A protein surface rich in carboxylates poses an awkward problem: its charged groups are comfortable in water, and a binder has to offer them something in exchange for covering them. This site on the bacterial glycine cleavage system H protein is such a surface. The acids D37, E42, E44, E60 and E88 lie among the less polar V39, Y40, V62 and P87.

The target sequence is: MNFPENLRYTKDHEWIRVEGDVAIIGITDFAQHELGDIVYVEVETIGQSLEAGSVFGTVEAVKTVSDLYLPLAGTITELNPNLNNNPELVNSDPYGEGWMVKMKLNNVADVDTLMDAAAYQSLVS

The starting design, a helical minibinder of 89 residues, is: SLEEEVRLIFRKVEDIFSEIYRAMRGFTPDNRRRIRRRLEKLLRRLRQVKEILQEKIDESFDEETKRILREIVREIEIAEEEAERIIDR

Here is the predicted structure of the unmutated complex.
Amino acid sequence: MNFPENLRYTKDHEWIRVEGDVAIIGITDFAQHELGDIVYVEVETIGQSLEAGSVFGTVEAVKTVSDLYLPLAGTITELNPNLNNNPELVNSDPYGEGWMVKMKLNNVADVDTLMDAAAYQSLVS
Amino acid sequence: SLEEEVRLIFRKVEDIFSEIYRAMRGFTPDNRRRIRRRLEKLLRRLRQVKEILQEKIDESFDEETKRILREIVREIEIAEEEAERIIDR
């Protein structure tokens, strides 16, 4: 199981990568393994400002559908365009090409409230 | 198990088919744009399920299982064609 150290994590198995006041969000390697083959990613919240912990979309696998929870407050600006035709990127490259959304953070310092890789690894181990 | 995986795929296909045929039954000139958008989303889901099935066919050595899965792929292709005719109207 892979736990990149440059990311922060949530108890709902999302990761966040912060680049200035912009963040990139996806689900962890653990989460994609638990879900199995991904069929579809639905995000209808582009352009919306949401609180931390809000549902911002869903991920559908063959066996189940799960909500996607926003790690930090901000505005969702982009859905990964490659997921429309290649949702399997979430399975094959969850921390890279399988990223789900970009967002502008309301308060970048809030990233310090999220789990680091060691804490997240302990949670799922 | 392979049987459990096939059962889950069948259920997913049945759910998507039900949604596709309900959308086609509800089609009117007044809701044309909304139904097209709905069908396009459903077709993306169905295409992905079809690709997953093809991968299972390629991994299976049991000819009876391969035959069953190929029949489902054919049913998916029929539903795709019917939905695409509505989208193209």
């Amino acid at each position: 199981m892979n736990f990149p150290e440059n990311l922060r994590y949530t108890k709902d198995h999302e990761w966040i990568r912060v680049e200035g006041d912009v963040a990139i969000i996806g689900i962890t390697d653990f989460a994609q393994h638990e879900l199995g083959d991904i069929v579809y990613v639905e995000v209808e919240t582009i352009g919306q400002s949401l609180e931390a912990g809000s549902v911002f979309g869903t991920v559908e696998a063959v066996k189940t559908v799960s909500d996607l929870y926003l790690p930090l407050a901000g505005t969702i600006t982009e859905l990964n365009p490659n997921l429309n035709n290649n949702p399997e990127l979430v399975n094959s490259d969850p921390y890279g090409e399988g990223w789900m959304v970009k967002m502008k953070l309301n308060n970048v310092a809030d990233v310090d409230t999220l789990m680091d890789a060691a804490a997240y690894q302990s949670l799922v181990s | 198990s392979l049987e459990e995986e096939v059962r889950l795929i069948f259920r997913k296909v049945e759910d998507i088919f039900s949604e596709i045929y309900r959308a086609m039954r509800g089609f009117t000139p007044d809701n044309r744009r909304r139904i097209r958008r709905r069908l396009e989303k459903l077709l993306r889901r169905l295409r992905q399920v079809k690709e997953i099935l093809q991968e299972k066919i390629d991994e299976s050595f049991d000819e009876e299982t391969k035959r069953i899965l190929r029949e489902i792929v054919r049913e998916i292709e029929i539903a795709e064609e019917e939905a695409e005719r509505i989208i193209d109207r």

Its second helix runs across the target's V39 and Y40, while its first reaches E60 and V62. Each trial makes one or more substitutions in the parent sequence, the best design so far. All structures here are predicted, and every change in binding is a model's judgment of those structures, not a measurement.

Trial 1 changes R to N at position 44, which is predicted to be very harmful. The binder's R44, on the second helix, lies against the target's Y40; with asparagine, no reliable binding pose emerges. The shorter side chain probably cannot cover the aromatic ring.

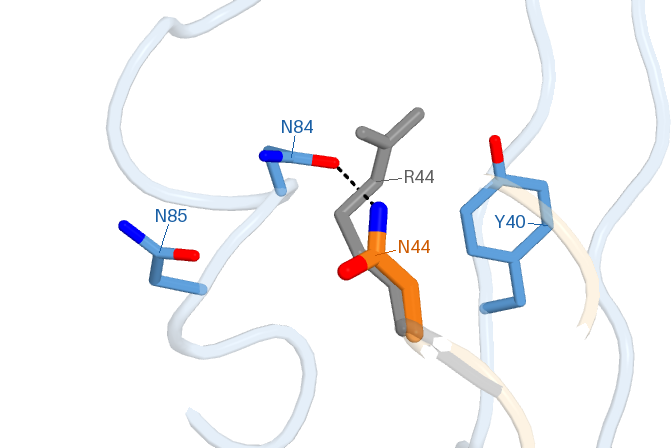
R to N at position 44 near Y40, N84 and N85, with the old side chain gray, the new one orange and target residues blue. These views use one predicted model apiece and draw its polar contacts as dashes; a bond that most other predictions lack is treated as absent in the text.

Trial 2 combines L to M at position 8, K to D at 41 and Q to D at 48. The set is predicted to be severely harmful, and the pose becomes uncertain. The binder's L8 only grazes the target, but K41 pairs with the target's E42 and E44, and Q48 hydrogen-bonds to its E88. Aspartates facing those acids plausibly repel them, though no substitution is tested separately.

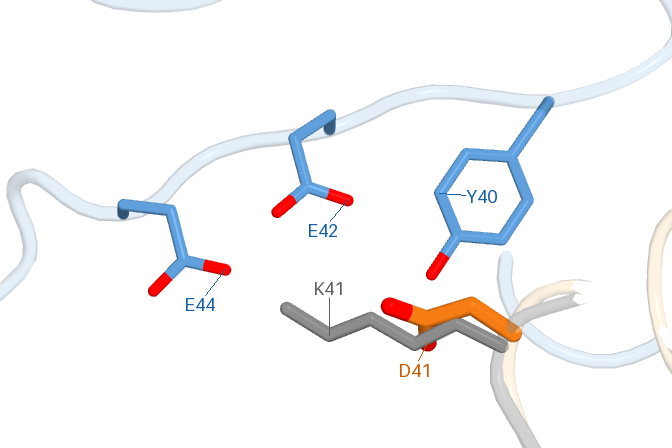
K to D at position 41, overlaid on the parent's pose beside the target's Y40, E42 and E44.

In trial 3, R to Y at position 37, Q to H at 48 and I to Q at 52 are together predicted to be very harmful. The binder's R37 has no lasting contact to lose, whereas Q48 touches the target's V39, P87 and E88, and I52 rests on its D37. The variant has no dependable pose to show which change matters.

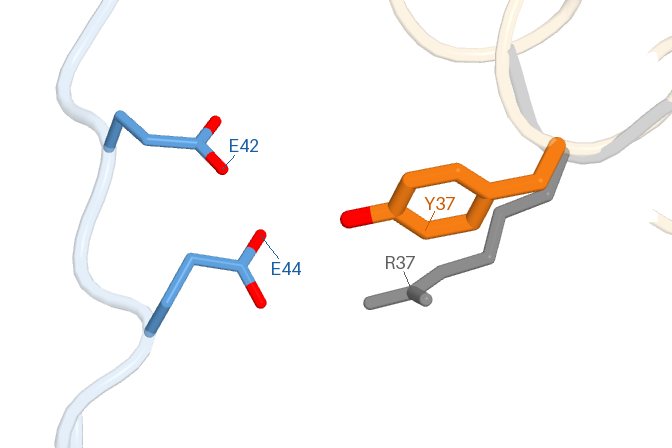
R to Y at position 37, overlaid on the parent's pose near the target's E42 and E44.

Trial 4 makes K to M at position 12, K to W at 41 and I to Y at 52, and the prediction is again strongly harmful, with no trustworthy pose. Both lysines form salt bridges in the parent sequence, K12 with the target's E60 and K41 with its E42 and E44. Losing those charges is a likely cause, although the bulky new rings could also contribute.

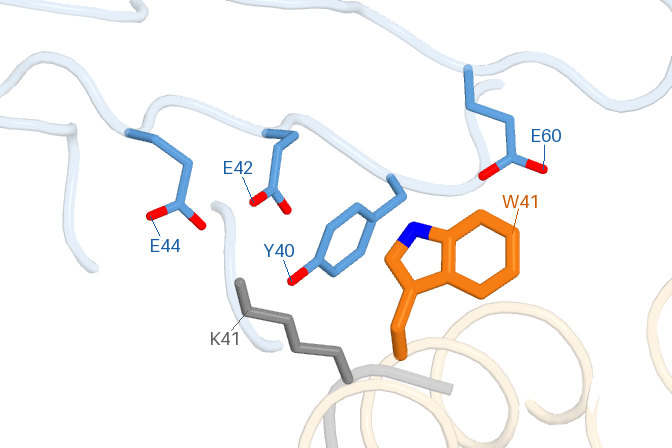
K to W at position 41, overlaid on the parent's pose with the target's Y40, E42, E44 and E60.

Trial 5, R to K at position 37, is predicted to be harmless. The positive charge is preserved, and neither side chain holds a steady contact with the target. The starting design remains the parent sequence.

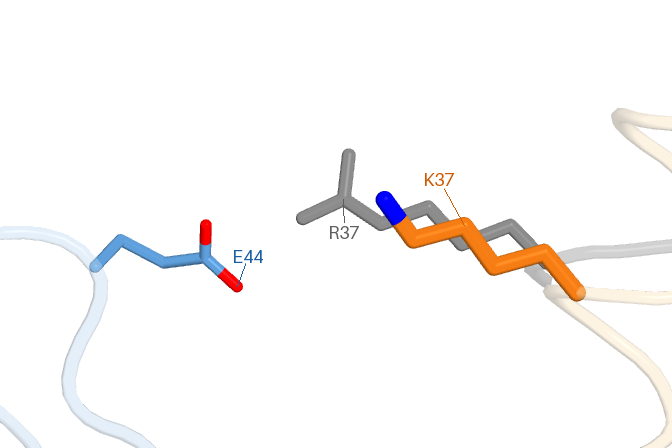
R to K at position 37, with the target's E44.

Trial 6 trims L to A at position 8, a substitution predicted to be harmless but not carried forward. Leucine on the first helix brushes the target's V62 and K63, and alanine brushes only V62, so there seems to be little packing to lose.

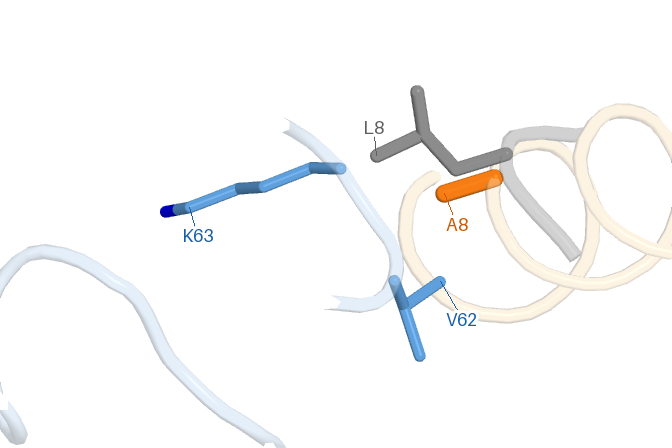
L to A at position 8, beside the target's V62 and K63.

Trial 7 brings R to W at position 44, Q to R at 48 and A to V at 83, a combination predicted to be helpful. W44 keeps the contact with the target's Y40 and extends to N84, as suits a broad ring. R48 gives up glutamine's hydrogen bond to the target's E88 and makes one to the backbone of I38, while lying against V39, P87 and E88. Position 83, on the third helix, stays out of contact. The credit cannot be divided, and all three substitutions enter the parent sequence.

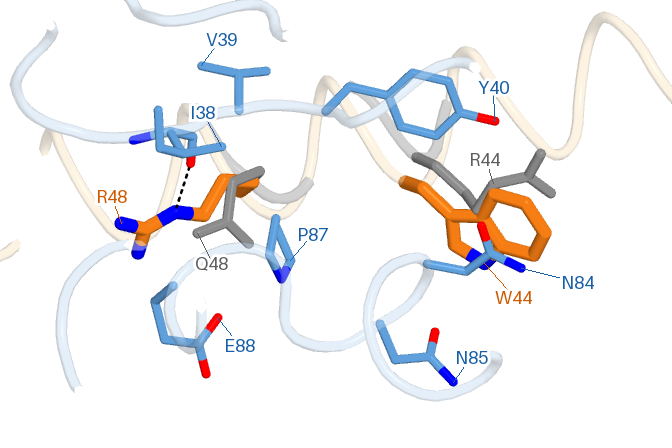
Q to R at position 48 and R to W at 44, with the target's I38, V39, Y40, N84, N85, P87 and E88.

Trial 8 changes R to L at position 48 and is predicted to be very harmful. Leucine can neither donate arginine's hydrogen bond to the target's I38 backbone nor offer a positive charge near E88. No convincing pose remains, suggesting that nonpolar packing is insufficient here.

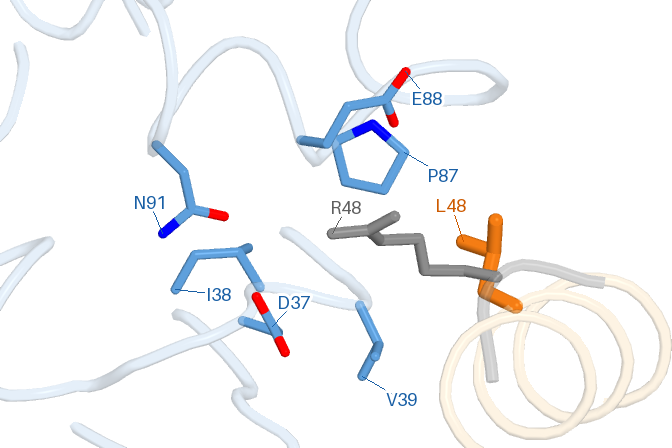
R to L at position 48, among the target's D37, I38, V39, P87, E88 and N91.

Trial 9 pairs D to E at position 15 with I to A at 72, and the pair is predicted to be helpful. Neither original residue has a steady target contact, nor does A72. E15 actually brings a negative charge close to the target's E60, while elsewhere the binder's W44 gains contact with N85. That extra packing may help, but its link to either substitution is unclear. Both are carried forward.

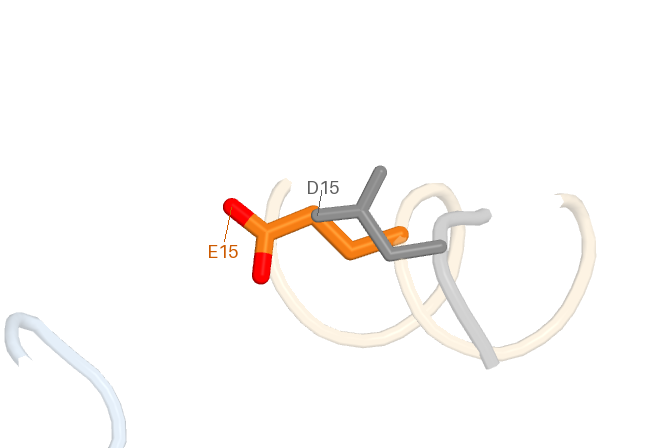
D to E at position 15, with no target residue close enough to draw.

Trial 10, L to A at position 42, is predicted to be helpful and joins the parent sequence. Neither residue, though on the second helix, makes a lasting contact with the target, so the contacts leave the gain unexplained. A shift in how the binder's helices sit together is one possibility.

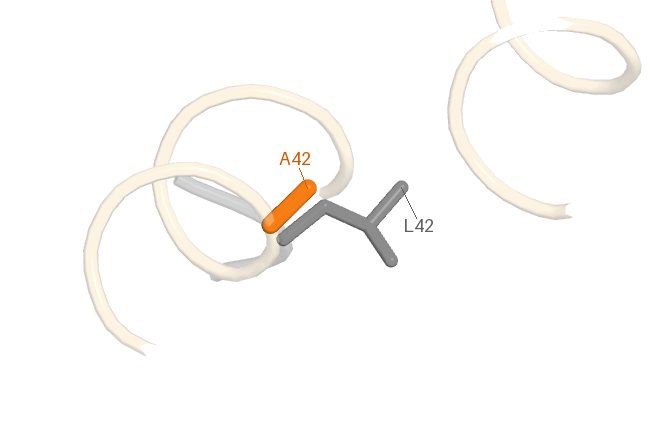
L to A at position 42, with no target residue near enough to show.

Trial 11 reverses a charge with E to R at position 15, which is predicted to be harmful. The like-charge pairing with the target's E60 disappears, but arginine finds no stable partner in its place. Simple electrostatics would suggest a gain, and the contacts do not account for the loss.

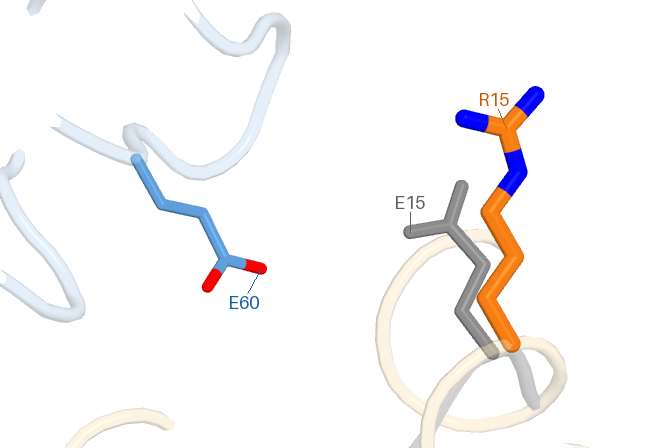
E to R at position 15, with the target's E60.

In trial 12, E to D at position 5 and I to L at 68 are jointly predicted to be harmless. These conservative substitutions, on the first and third helices, have no steady target contact before or after. Neither is kept.

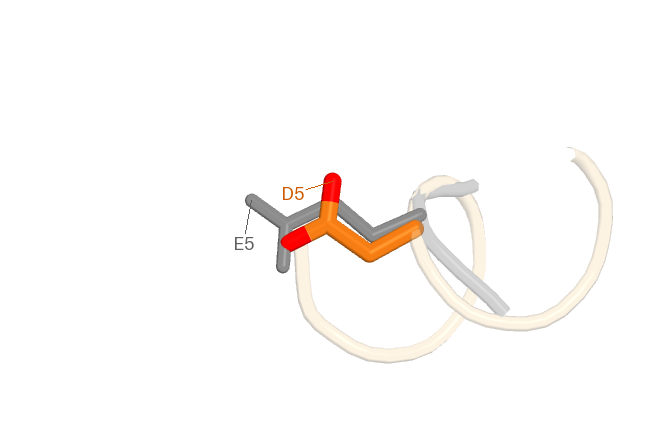
E to D at position 5, with no target residue within drawing range.

Trial 13 changes E to R at position 55 and is predicted to be harmless, with no real gain. Glutamate sits near the like charge of the target's D37, and arginine forms a salt bridge with it. At the edge of the interface, water may screen either interaction enough that it matters little. E55 stays.

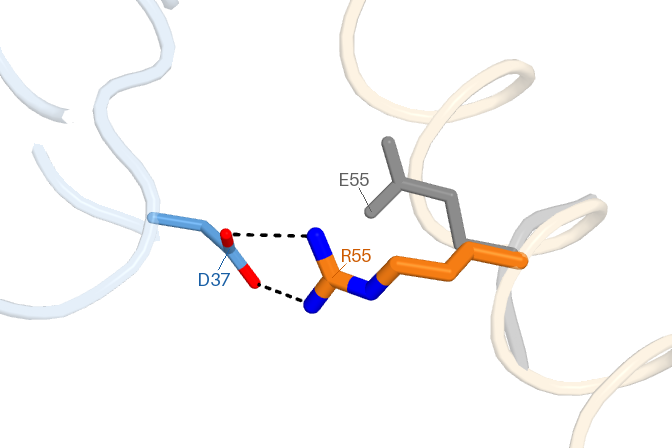
E to R at position 55, beside the target's D37.

Trial 14, R to E at position 22, is predicted to be harmless too. Neither side chain engages the target from this part of the first helix, which may be why an extra acid is tolerated. The parent sequence is unchanged.

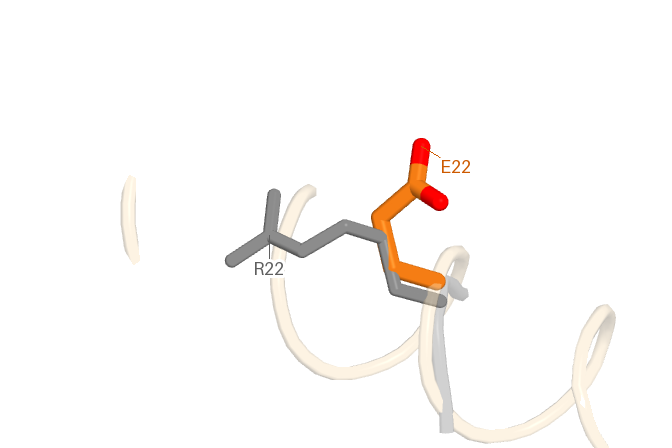
R to E at position 22, with no target residue close enough to appear.

Trial 15 makes L to I at position 8 and R to M at 48, together predicted to be very harmful. I8 packs more fully against the target's V62 and K63, and the binder's R47 gains a hydrogen bond to the N85 backbone. M48 still touches the target's V39, P87 and E88, but lacks the charge and the bond to I38. Given the earlier leucine result, position 48 is the likelier cause, though it is not isolated here.

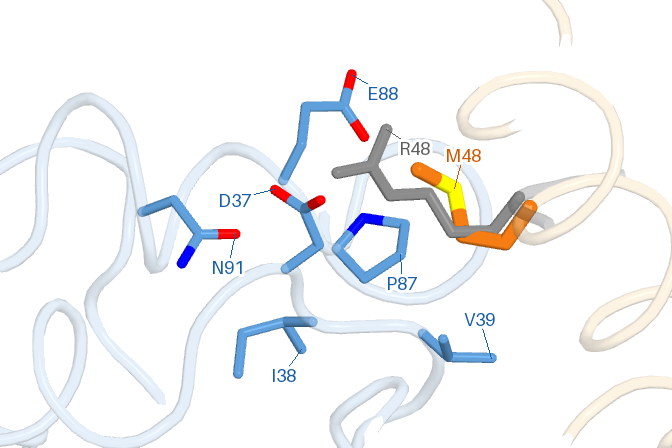
R to M at position 48, among the target's D37, I38, V39, P87, E88 and N91.

For trial 16, R to M at position 45, the prediction is harmful. Methionine preserves the packing on the target's V39 and Y40 and touches E60, but cannot form arginine's salt bridge with it. The binder's K41 now pairs with E60, while K12 loses its packing there and R48 loses its packing on E88. The rearrangement apparently fails to make up for the missing charge.

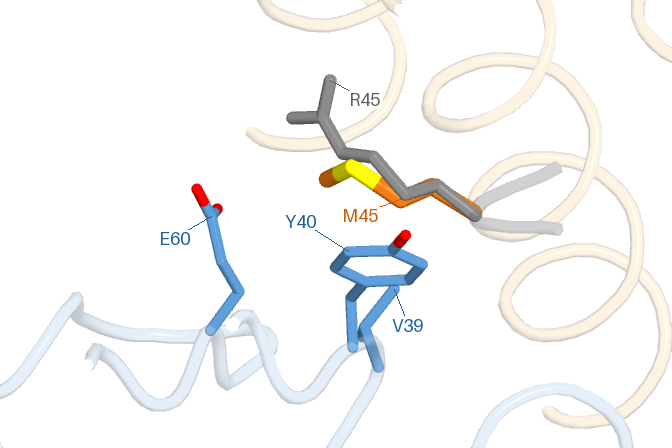
R to M at position 45, with the target's V39, Y40 and E60.

Trial 17 tries L to A at position 8 in the current parent sequence, where it is again predicted to be harmless. Both side chains only skim the target's V62 and K63. The leucine stays.

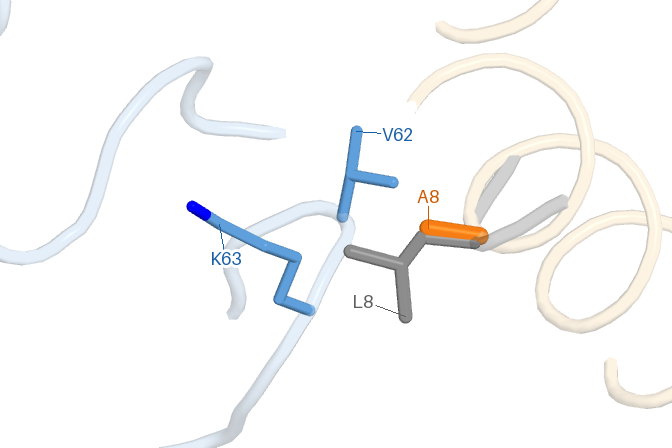
L to A at position 8, near the target's V62 and K63.

Trial 18 couples L to A at position 8 with D to R at 88, and this too is predicted to be harmless. A8 still skims the target's V62 and K63, and the binder's position 88, in its terminal loop, has no steady contact with either charge. Neither substitution is adopted.

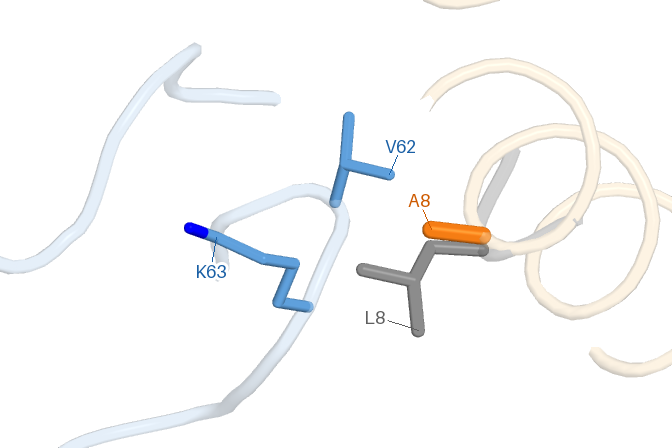
L to A at position 8, shown with the target's V62 and K63.

Trial 19, V to E at position 49, is predicted to be severely harmful. The binder's valine makes a nonpolar contact with the target's V39, and with glutamate the model cannot settle on a pose. Burying a carboxylate against a valine, on an already acidic surface, is probably too costly.

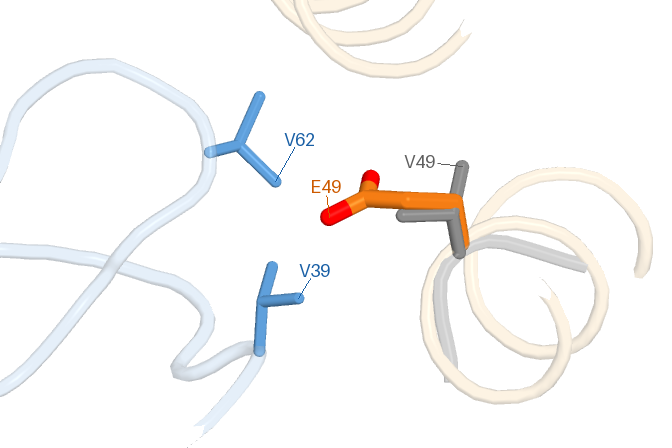
V to E at position 49, overlaid on the parent's pose beside the target's V39 and V62.

The best design is the one from trial 10, carrying E15, A42, W44, R48, A72 and V83. It is predicted to bind far better than the start, through a confidently modelled interface.

Its sequence is: SLEEEVRLIFRKVEEIFSEIYRAMRGFTPDNRRRIRRRLEKALWRLRRVKEILQEKIDESFDEETKRILREAVREIEIAEEEVERIIDR

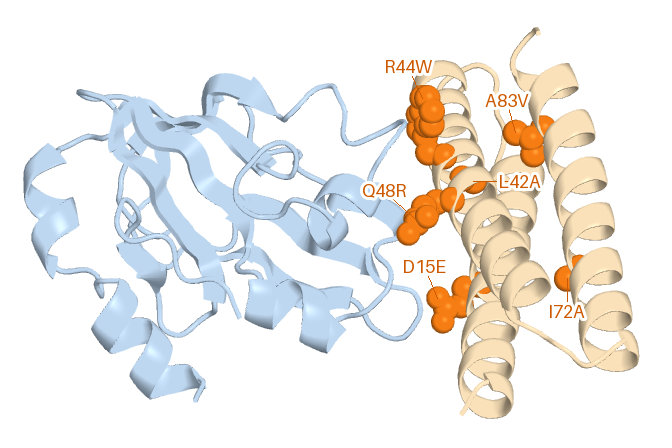
The final complex, with the target pale blue, the binder pale orange and side chains that differ from the start as orange spheres.

The predictions favor a second helix that covers the target's V39 and Y40 while meeting the surrounding acids with long, basic side chains. Binder position 44 appears to need a large residue against Y40, with tryptophan also reaching N84 and N85. Position 48 favors a long hydrogen-bond donor, arginine in the best design, where it reaches the I38 backbone. Position 45 favors a positive charge for E60, and position 49 a nonpolar partner for V39. The binder's K12 and K41, paired with the target's E60 and E42, and I52, against its D37, are worth keeping, though they are only changed in combinations.

The substitutions to avoid are a short polar residue at binder position 44, purely nonpolar ones at 45 or 48, and an acid at 49 or, less certainly, at 41 or 48. Positive charge is not rewarded everywhere: arginine is predicted to add nothing at 55 and to be harmful at 15. Position 8 tolerates a smaller side chain, and the predicted gain from alanine at 42 suggests that positions without direct target contacts also deserve testing.